# Side-chain swaps in a nanobody against a MipA/OmpV family protein

The target was a MipA/OmpV family protein from Gammaproteobacteria: MTSGDKSRTIKHTLSTLAAAVVLSLGSQQVSAGEWRVGANIAGGKNPFLGEDNDAALIPMIAYKGERFYANLGNPGISYFNGSSNFAGLGYSIVQTDDYNVDLVGRVRAMGLYPEDNDELEGLDDRDPGFDLGVTARWQTGFGELNAQLLADVSDTSDGQEVILSYAYPLKHGQWTLRPELGVSWQSSDLADYYFGVDTDEATARRAVYEVGSTVTPYAGIEFEYAFDQKIDLIGGVGVGRFGDEISDSPIVDEANLAGGYLGLSYKF

The starting binder was a nanobody (VHH) of 116 residues: QLQLVESGGGLVQAGGSLRLSCTASGSALIMGWFRQGPGKEREFVAVIFIPIGFTYYVDSVKGRFTISRDNAKNTLYLQMNSLKSEDTAVYYCAATTLASPLYLYWGKGTRVTVSS

Structure prediction before any mutation:
């Protein structure tokens, strides 16, 4: 089995599991919830040495009920701050006019499979993970404040992430815009799993490297344009920059994060 | 800077057909058609998501209009059949690109008049 086959198998298995959960819960909640399907082209800079920047066509399925929601294929701008919301579940435990607190589970769809990369010879794979966590959103008179606390429960990195952000949703005509600023703190376990170099991975040209905890500031904007009641243009662009703890890694040659997505979403 | 040039508008009798074209100066990811009738606001007609060829039409034109694209020529078409007087409007081509995804580019429009 090649590195590409292993990566494809993992992505397929994770997508299948998320879709099965969404379909199962959606059938119980169909009359009370909203379904969306769609697709987008997403792309961005790859931080790893010897890896090309990529663009991909990503199908999207999402369900939103009164308290439960689930999605697959919605990368958002949080993808560009070193974490990903490729597939996930949520349950709102507190809902008020001013704030929400949710339990969440999310696939961390980050990985590195160096087998076909001569620059990374001898490096072990970095696999996707699954996080559980809590999110809080607070509506204020000057915008939306967000906090997210995430911890790996998949025995991959055993790390944690905290995201704090501010967004200012704007509506103008058929446009909905959501500019956002934020920071992501990653624990040393999380950052080191993806960007560190273990003793058995070191070579004459690649020293052992331990990654400490790190902060990644980011900014972006997501947008929608409503063509009619059922179909929207969706998209986003974002930028960010890894801290020196990641950018100094021997396996990282791009510390600036940049990317975006653009597509269509159809609402049932 | 994406430039869009529409053509193919004109006068046609009800029940007739007309084909609009829109030539783009570069690559676009999503393209579509809008129209603005006399005394009305601009309204959506049809859209295409180019990578997979997905199309969607407003209900009033379903079955009568077909959106299509010639990728080699960067040209978007709108085949309008069974035209009605209500289809009288200035038709605008619109597009977005991955390079400027927050910006919706517009053509200057082409006039379609459907006579009874």

The site was a largely hydrophobic surface of target strands, including I41, L57, W175, F223, Y225, I231, L233, L262, L264 and Y266, together with the loop residues F227, D228 and K230. Positions were numbered sequentially along each chain, without an antibody numbering scheme. All structures and binding effects described here were computed, and none was measured. Each mutant was made from, and compared with, the best design up to that point, called the working design.

(1) Following L29V, the predicted affinity of the binder increased over that of the starting design. Binder L29 had lain against target I41 and L262, whereas the shorter valine touched only L262. Elsewhere, binder F44 gained contact with target D228 and I231, and binder T96 with target L262, while binder P101 left target V237. The smaller side chain may have let the rest of the interface settle more favorably. This mutant became the working design.

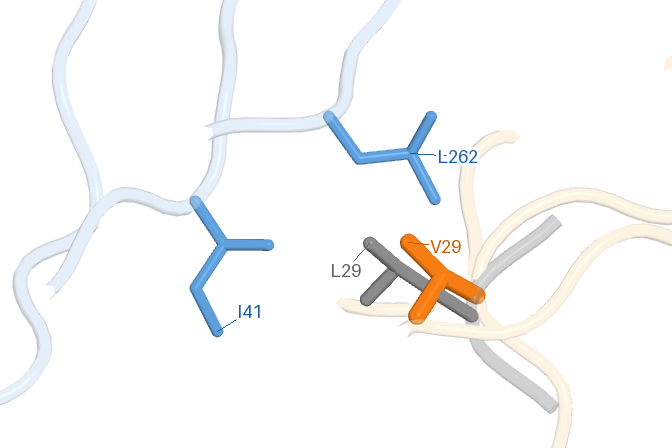
Binder swap L29V beside target I41 and L262, with the old side chain in gray, the new one in orange and target residues in blue. These views use one predicted model apiece and draw its polar contacts as dashes; the text follows the consensus of the predictions, so the two can differ.

(2) Carrying P101I, the binder was greatly impaired in predicted binding. Binder P101 had rested on target F223 and L262, but the mutant could not be placed reliably on the target, so its contacts were unknown. Because isoleucine is also hydrophobic, the loss suggested a need for proline's compact ring or its restraint on the backbone. P101 was retained.

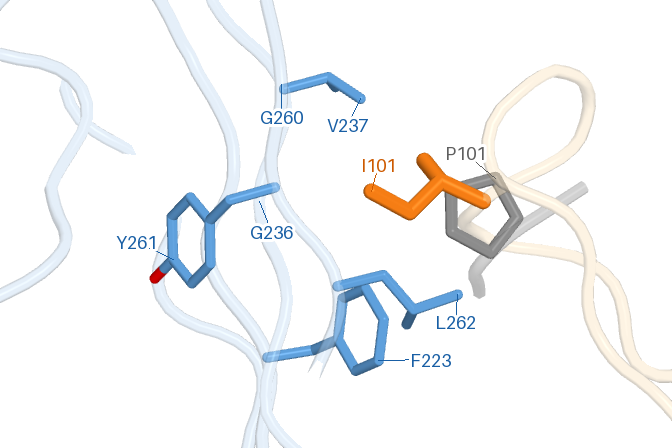
Binder swap P101I with target F223, V237, L262 and neighboring residues.

(3) With L98A, the binder was expected to bind the target less avidly. Binder L98 had made hydrophobic contact with target L262, while alanine lost that contact and only grazed target I41. A methyl group was probably too short to cover the nonpolar surface that leucine had reached. The swap was dropped.

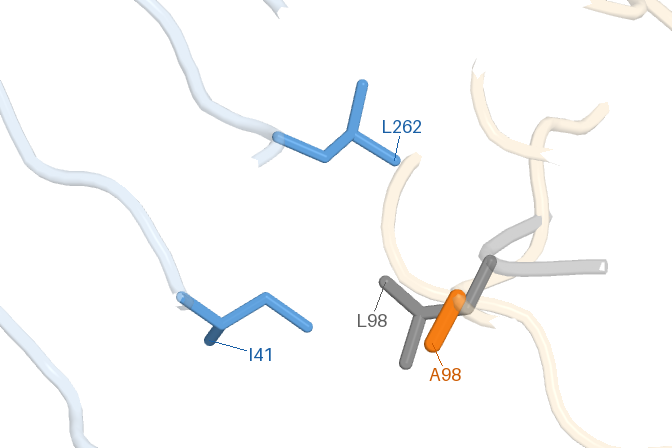
Binder swap L98A near target I41 and L262.

(4) Following T96R/L104I, the modelled complex was far less stable. Binder T96 had contacted target L233 and L262, and binder L104 had contacted target W175 and Y225; the mutant gave no dependable binding geometry. A long, charged arginine may have been unsuited to the target leucines, or the β-branched isoleucine may have fitted poorly against the aromatic rings. The effects could not be separated, and neither swap was kept.

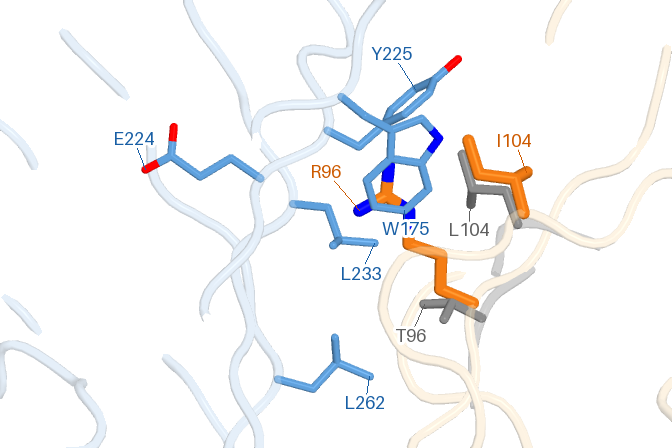
Binder swaps T96R/L104I, laid onto the working design's pose, with target W175, E224, Y225, L233 and L262.

(5) In predicted binding, the L104F mutant was greatly improved. Phenylalanine preserved the contacts of binder L104 with target W175 and Y225 and extended to target F227 and L233. Binder Y56 also gained target K230, although binder F34 lost target Y225 and binder T96 lost target L262. The broad, flat ring probably complemented this aromatic patch more fully than leucine had. L104F joined L29V in the working design.

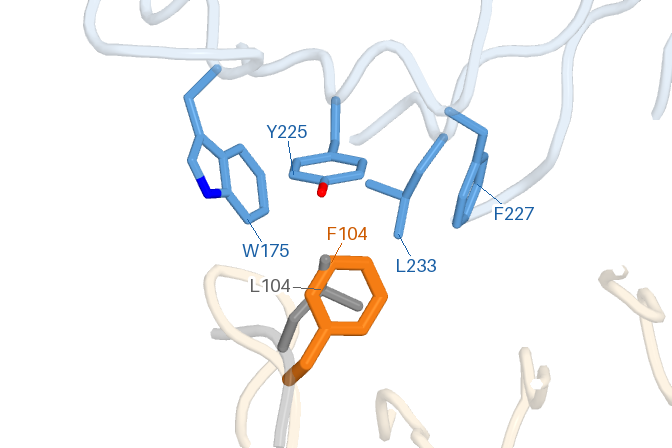
Binder swap L104F among target W175, Y225, F227 and L233.

(6) Computed affinity decreased sharply following A28T/F104I. Binder position 28 made no consistent target contact as either alanine or threonine. At binder position 104, isoleucine still met target W175, Y225 and L233 but no longer reached F227. Other contacts shifted both ways: for example, binder F34 regained target Y225, while binder F44 lost target I231 and binder Y56 lost target K230. Removal of the ring was a plausible cause, though an indirect effect of A28T could not be excluded. Both swaps were discarded.

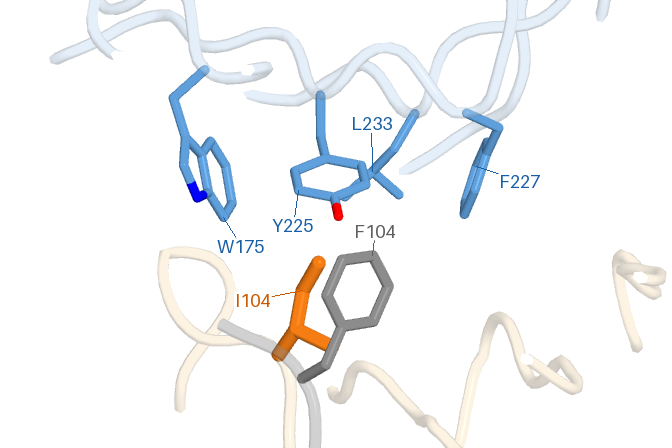
Binder swap F104I among target W175, Y225, F227 and L233.

(7) Carrying I30L, the binder was severely impaired in modelled binding. Binder I30 had spanned target L233, L262, G263 and L264, of which leucine retained only L264. Binder F44, V47 and Y56 also lost contact with target I231, L264 and K230, respectively. The two side chains are isomers of similar hydrophobicity, so the result pointed to shape, with branching near the backbone apparently fitting these strands better. The working design kept I30.

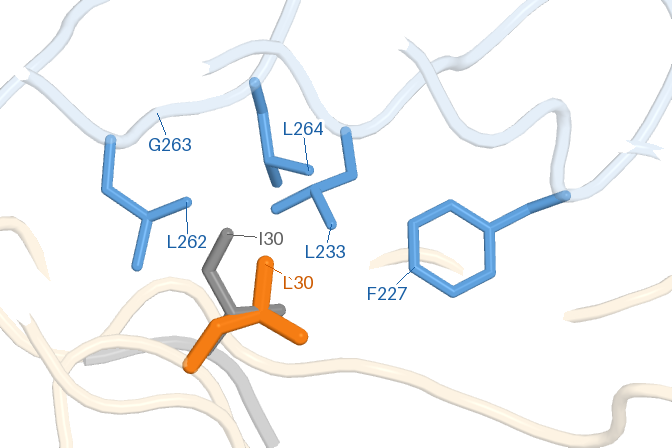
Binder swap I30L with target F227, L233, L262, G263 and L264.

(8) With P51N/Y56R, the binder was predicted to bind far less avidly. Binder P51 had sat against target I41, and binder Y56 had formed a hydrogen bond to target D228 while lying against K230, I231 and Y266. The mutant's position on the target was too uncertain to assign contacts. Although arginine can pair with aspartate, it would also have brought positive charge near target K230, and asparagine would have put a polar group beside target I41. Either swap could have been responsible, and neither was carried forward.

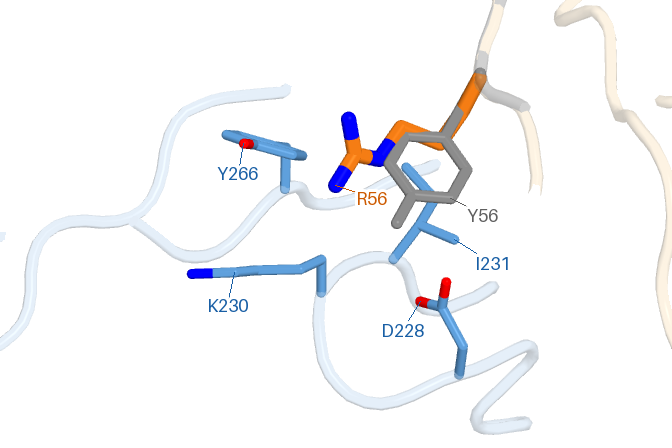
Binder swap Y56R, laid onto the working design's pose, with target D228, K230, I231 and Y266.

(9) Following I52T/T96I, the complex was computed to be more stable. Binder T52 touched target L57, as I52 had. Binder T96 had contacted target L233, whereas I96 only brushed target L262. In addition, binder I30 lost target L262 and binder F104 lost target L233. These contacts did not explain the gain, and neither swap was tested alone. Both entered the working design.

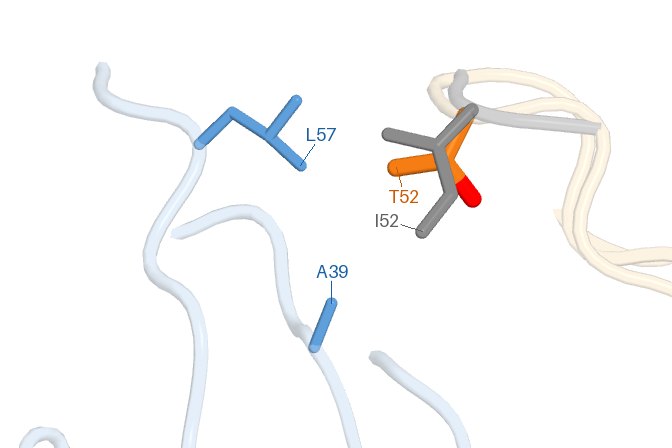
Binder swap I52T beside target A39 and L57.

(10) In terms of predicted binding, the Y56T/F104E mutant was severely impaired. Binder Y56 had engaged target D228, K230, I231 and Y266, and binder F104 had lain against target W175, Y225 and F227. No reliable arrangement of the mutant complex emerged. Threonine was probably too short to replace tyrosine, and glutamate would have introduced a charge into an aromatic patch, but the share of each swap was unknown. The working design was unchanged.

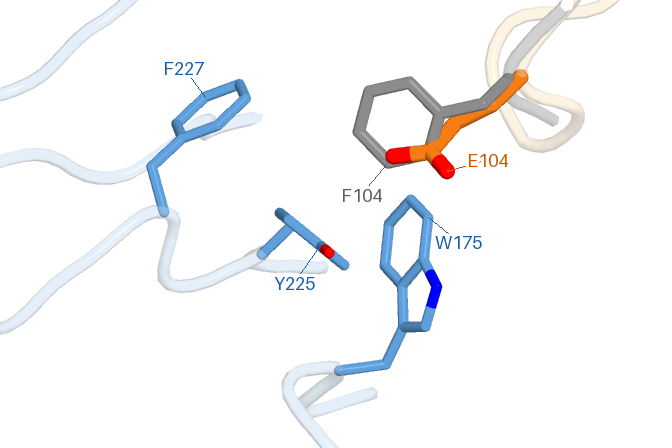
Binder swap F104E, laid onto the working design's pose, with target W175, Y225 and F227.

(11) Predicted affinity fell steeply following Y56W. Tryptophan, like binder Y56 before it, formed a hydrogen bond to target D228 and touched K230, I231 and Y266, but it no longer packed against D228. Binder I30 also lost target L233, and binder L102 lost target W175. The larger ring may have shifted the binder enough to loosen other parts of the interface, suggesting that an aromatic hydrogen-bond donor was not sufficient here. Y56 was retained.

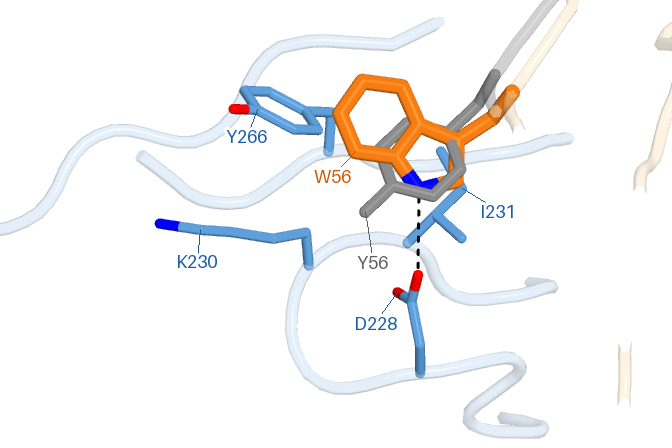
Binder swap Y56W with target D228, K230, I231 and Y266.

(12) Carrying F104L, the binder was greatly impaired in computed binding. Binder F104 had reached target W175, Y225 and F227, whereas leucine met only Y225. Contacts of binder I30 with target L233 and of binder Y56 with target K230 also disappeared. This reversal agreed with mutant 5 and supported the inference that the patch favored an aromatic partner, even with I52T/T96I present. F104 stayed in the working design.

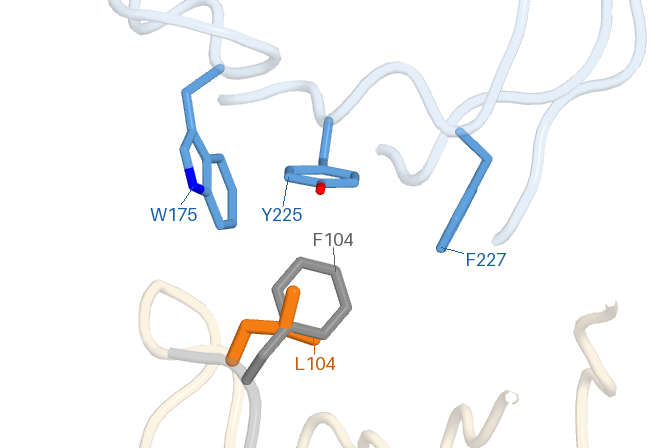
Binder swap F104L beside target W175, Y225 and F227.

(13) With V29Y, the binder was expected to hold the target less avidly. Binder V29 had touched target L262; tyrosine touched target I41 instead, and binder L102 lost target W175. Leucine and tyrosine at this position had both reached I41 and both ranked below valine, so a compact side chain appeared more useful than added reach. The swap was not kept.

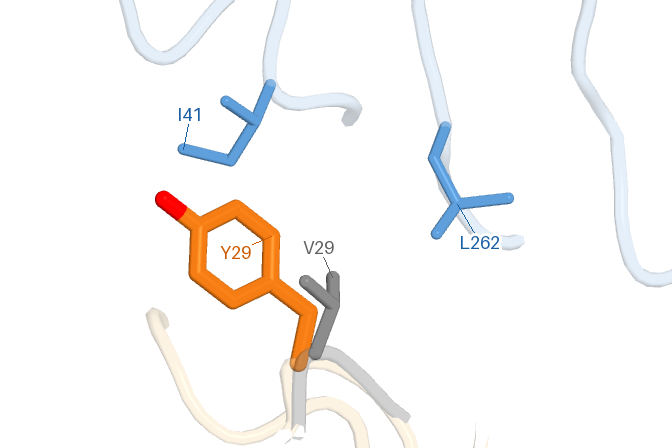
Binder swap V29Y near target I41 and L262.

(14) Following P101S/L102W, the predicted complex was much less stable. Binder P101 had contacted target F223 and L262, and binder L102 had contacted target W175 and F223. The mutant had no well-defined placement from which to read new contacts. Loss of the proline ring may have mattered, as in mutant 2, but the bulky tryptophan could also have crowded the target's aromatic residues. Both swaps were discarded.

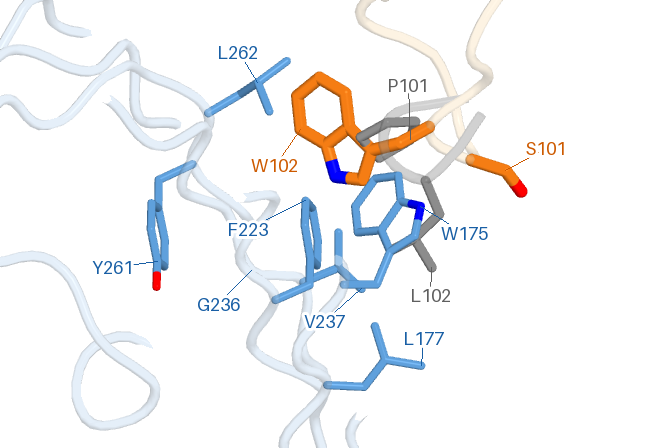
Binder swaps P101S/L102W, laid onto the working design's pose, with target residues including W175, L177, F223 and L262.

The best design overall carried L29V/I52T/T96I/L104F. It ranked far above the starting design in predicted binding, and its interface was modelled with confidence.

Its sequence was: QLQLVESGGGLVQAGGSLRLSCTASGSAVIMGWFRQGPGKEREFVAVIFIPTGFTYYVDSVKGRFTISRDNAKNTLYLQMNSLKSEDTAVYYCAAITLASPLYFYWGKGTRVTVSS

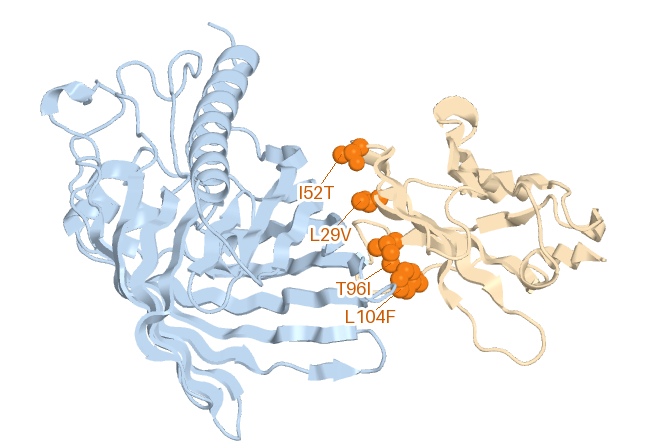
The whole final complex, with the target in pale blue, the binder in pale orange and the side chains that differ from the start as orange spheres.

Taken together, the predictions favored a mostly hydrophobic binding face with closely matched side-chain shapes. The strongest preferences in the binder were phenylalanine at 104 against target W175, Y225 and F227; tyrosine at 56, hydrogen-bonded to target D228; isoleucine at 30 across target L233, G263 and L264; and proline at 101 against target F223 and L262. Beside target L262, they also favored a compact valine at binder position 29 and leucine over alanine at 98. Binder T52 and I96 were supported only as a pair. Binder F34, F44, V47, F49, P51, F54 and L102 completed the nonpolar face but were never varied individually.

The predictions disfavored larger side chains at binder position 29, truncation at 98 and loss of the ring at 101 or 104. Mutants that added a charge to the interface also fared poorly, although each carried a second swap. Even the conservative swaps I30L and Y56W brought large predicted losses, so matching the chemical class of a side chain without matching its shape was not enough for this target.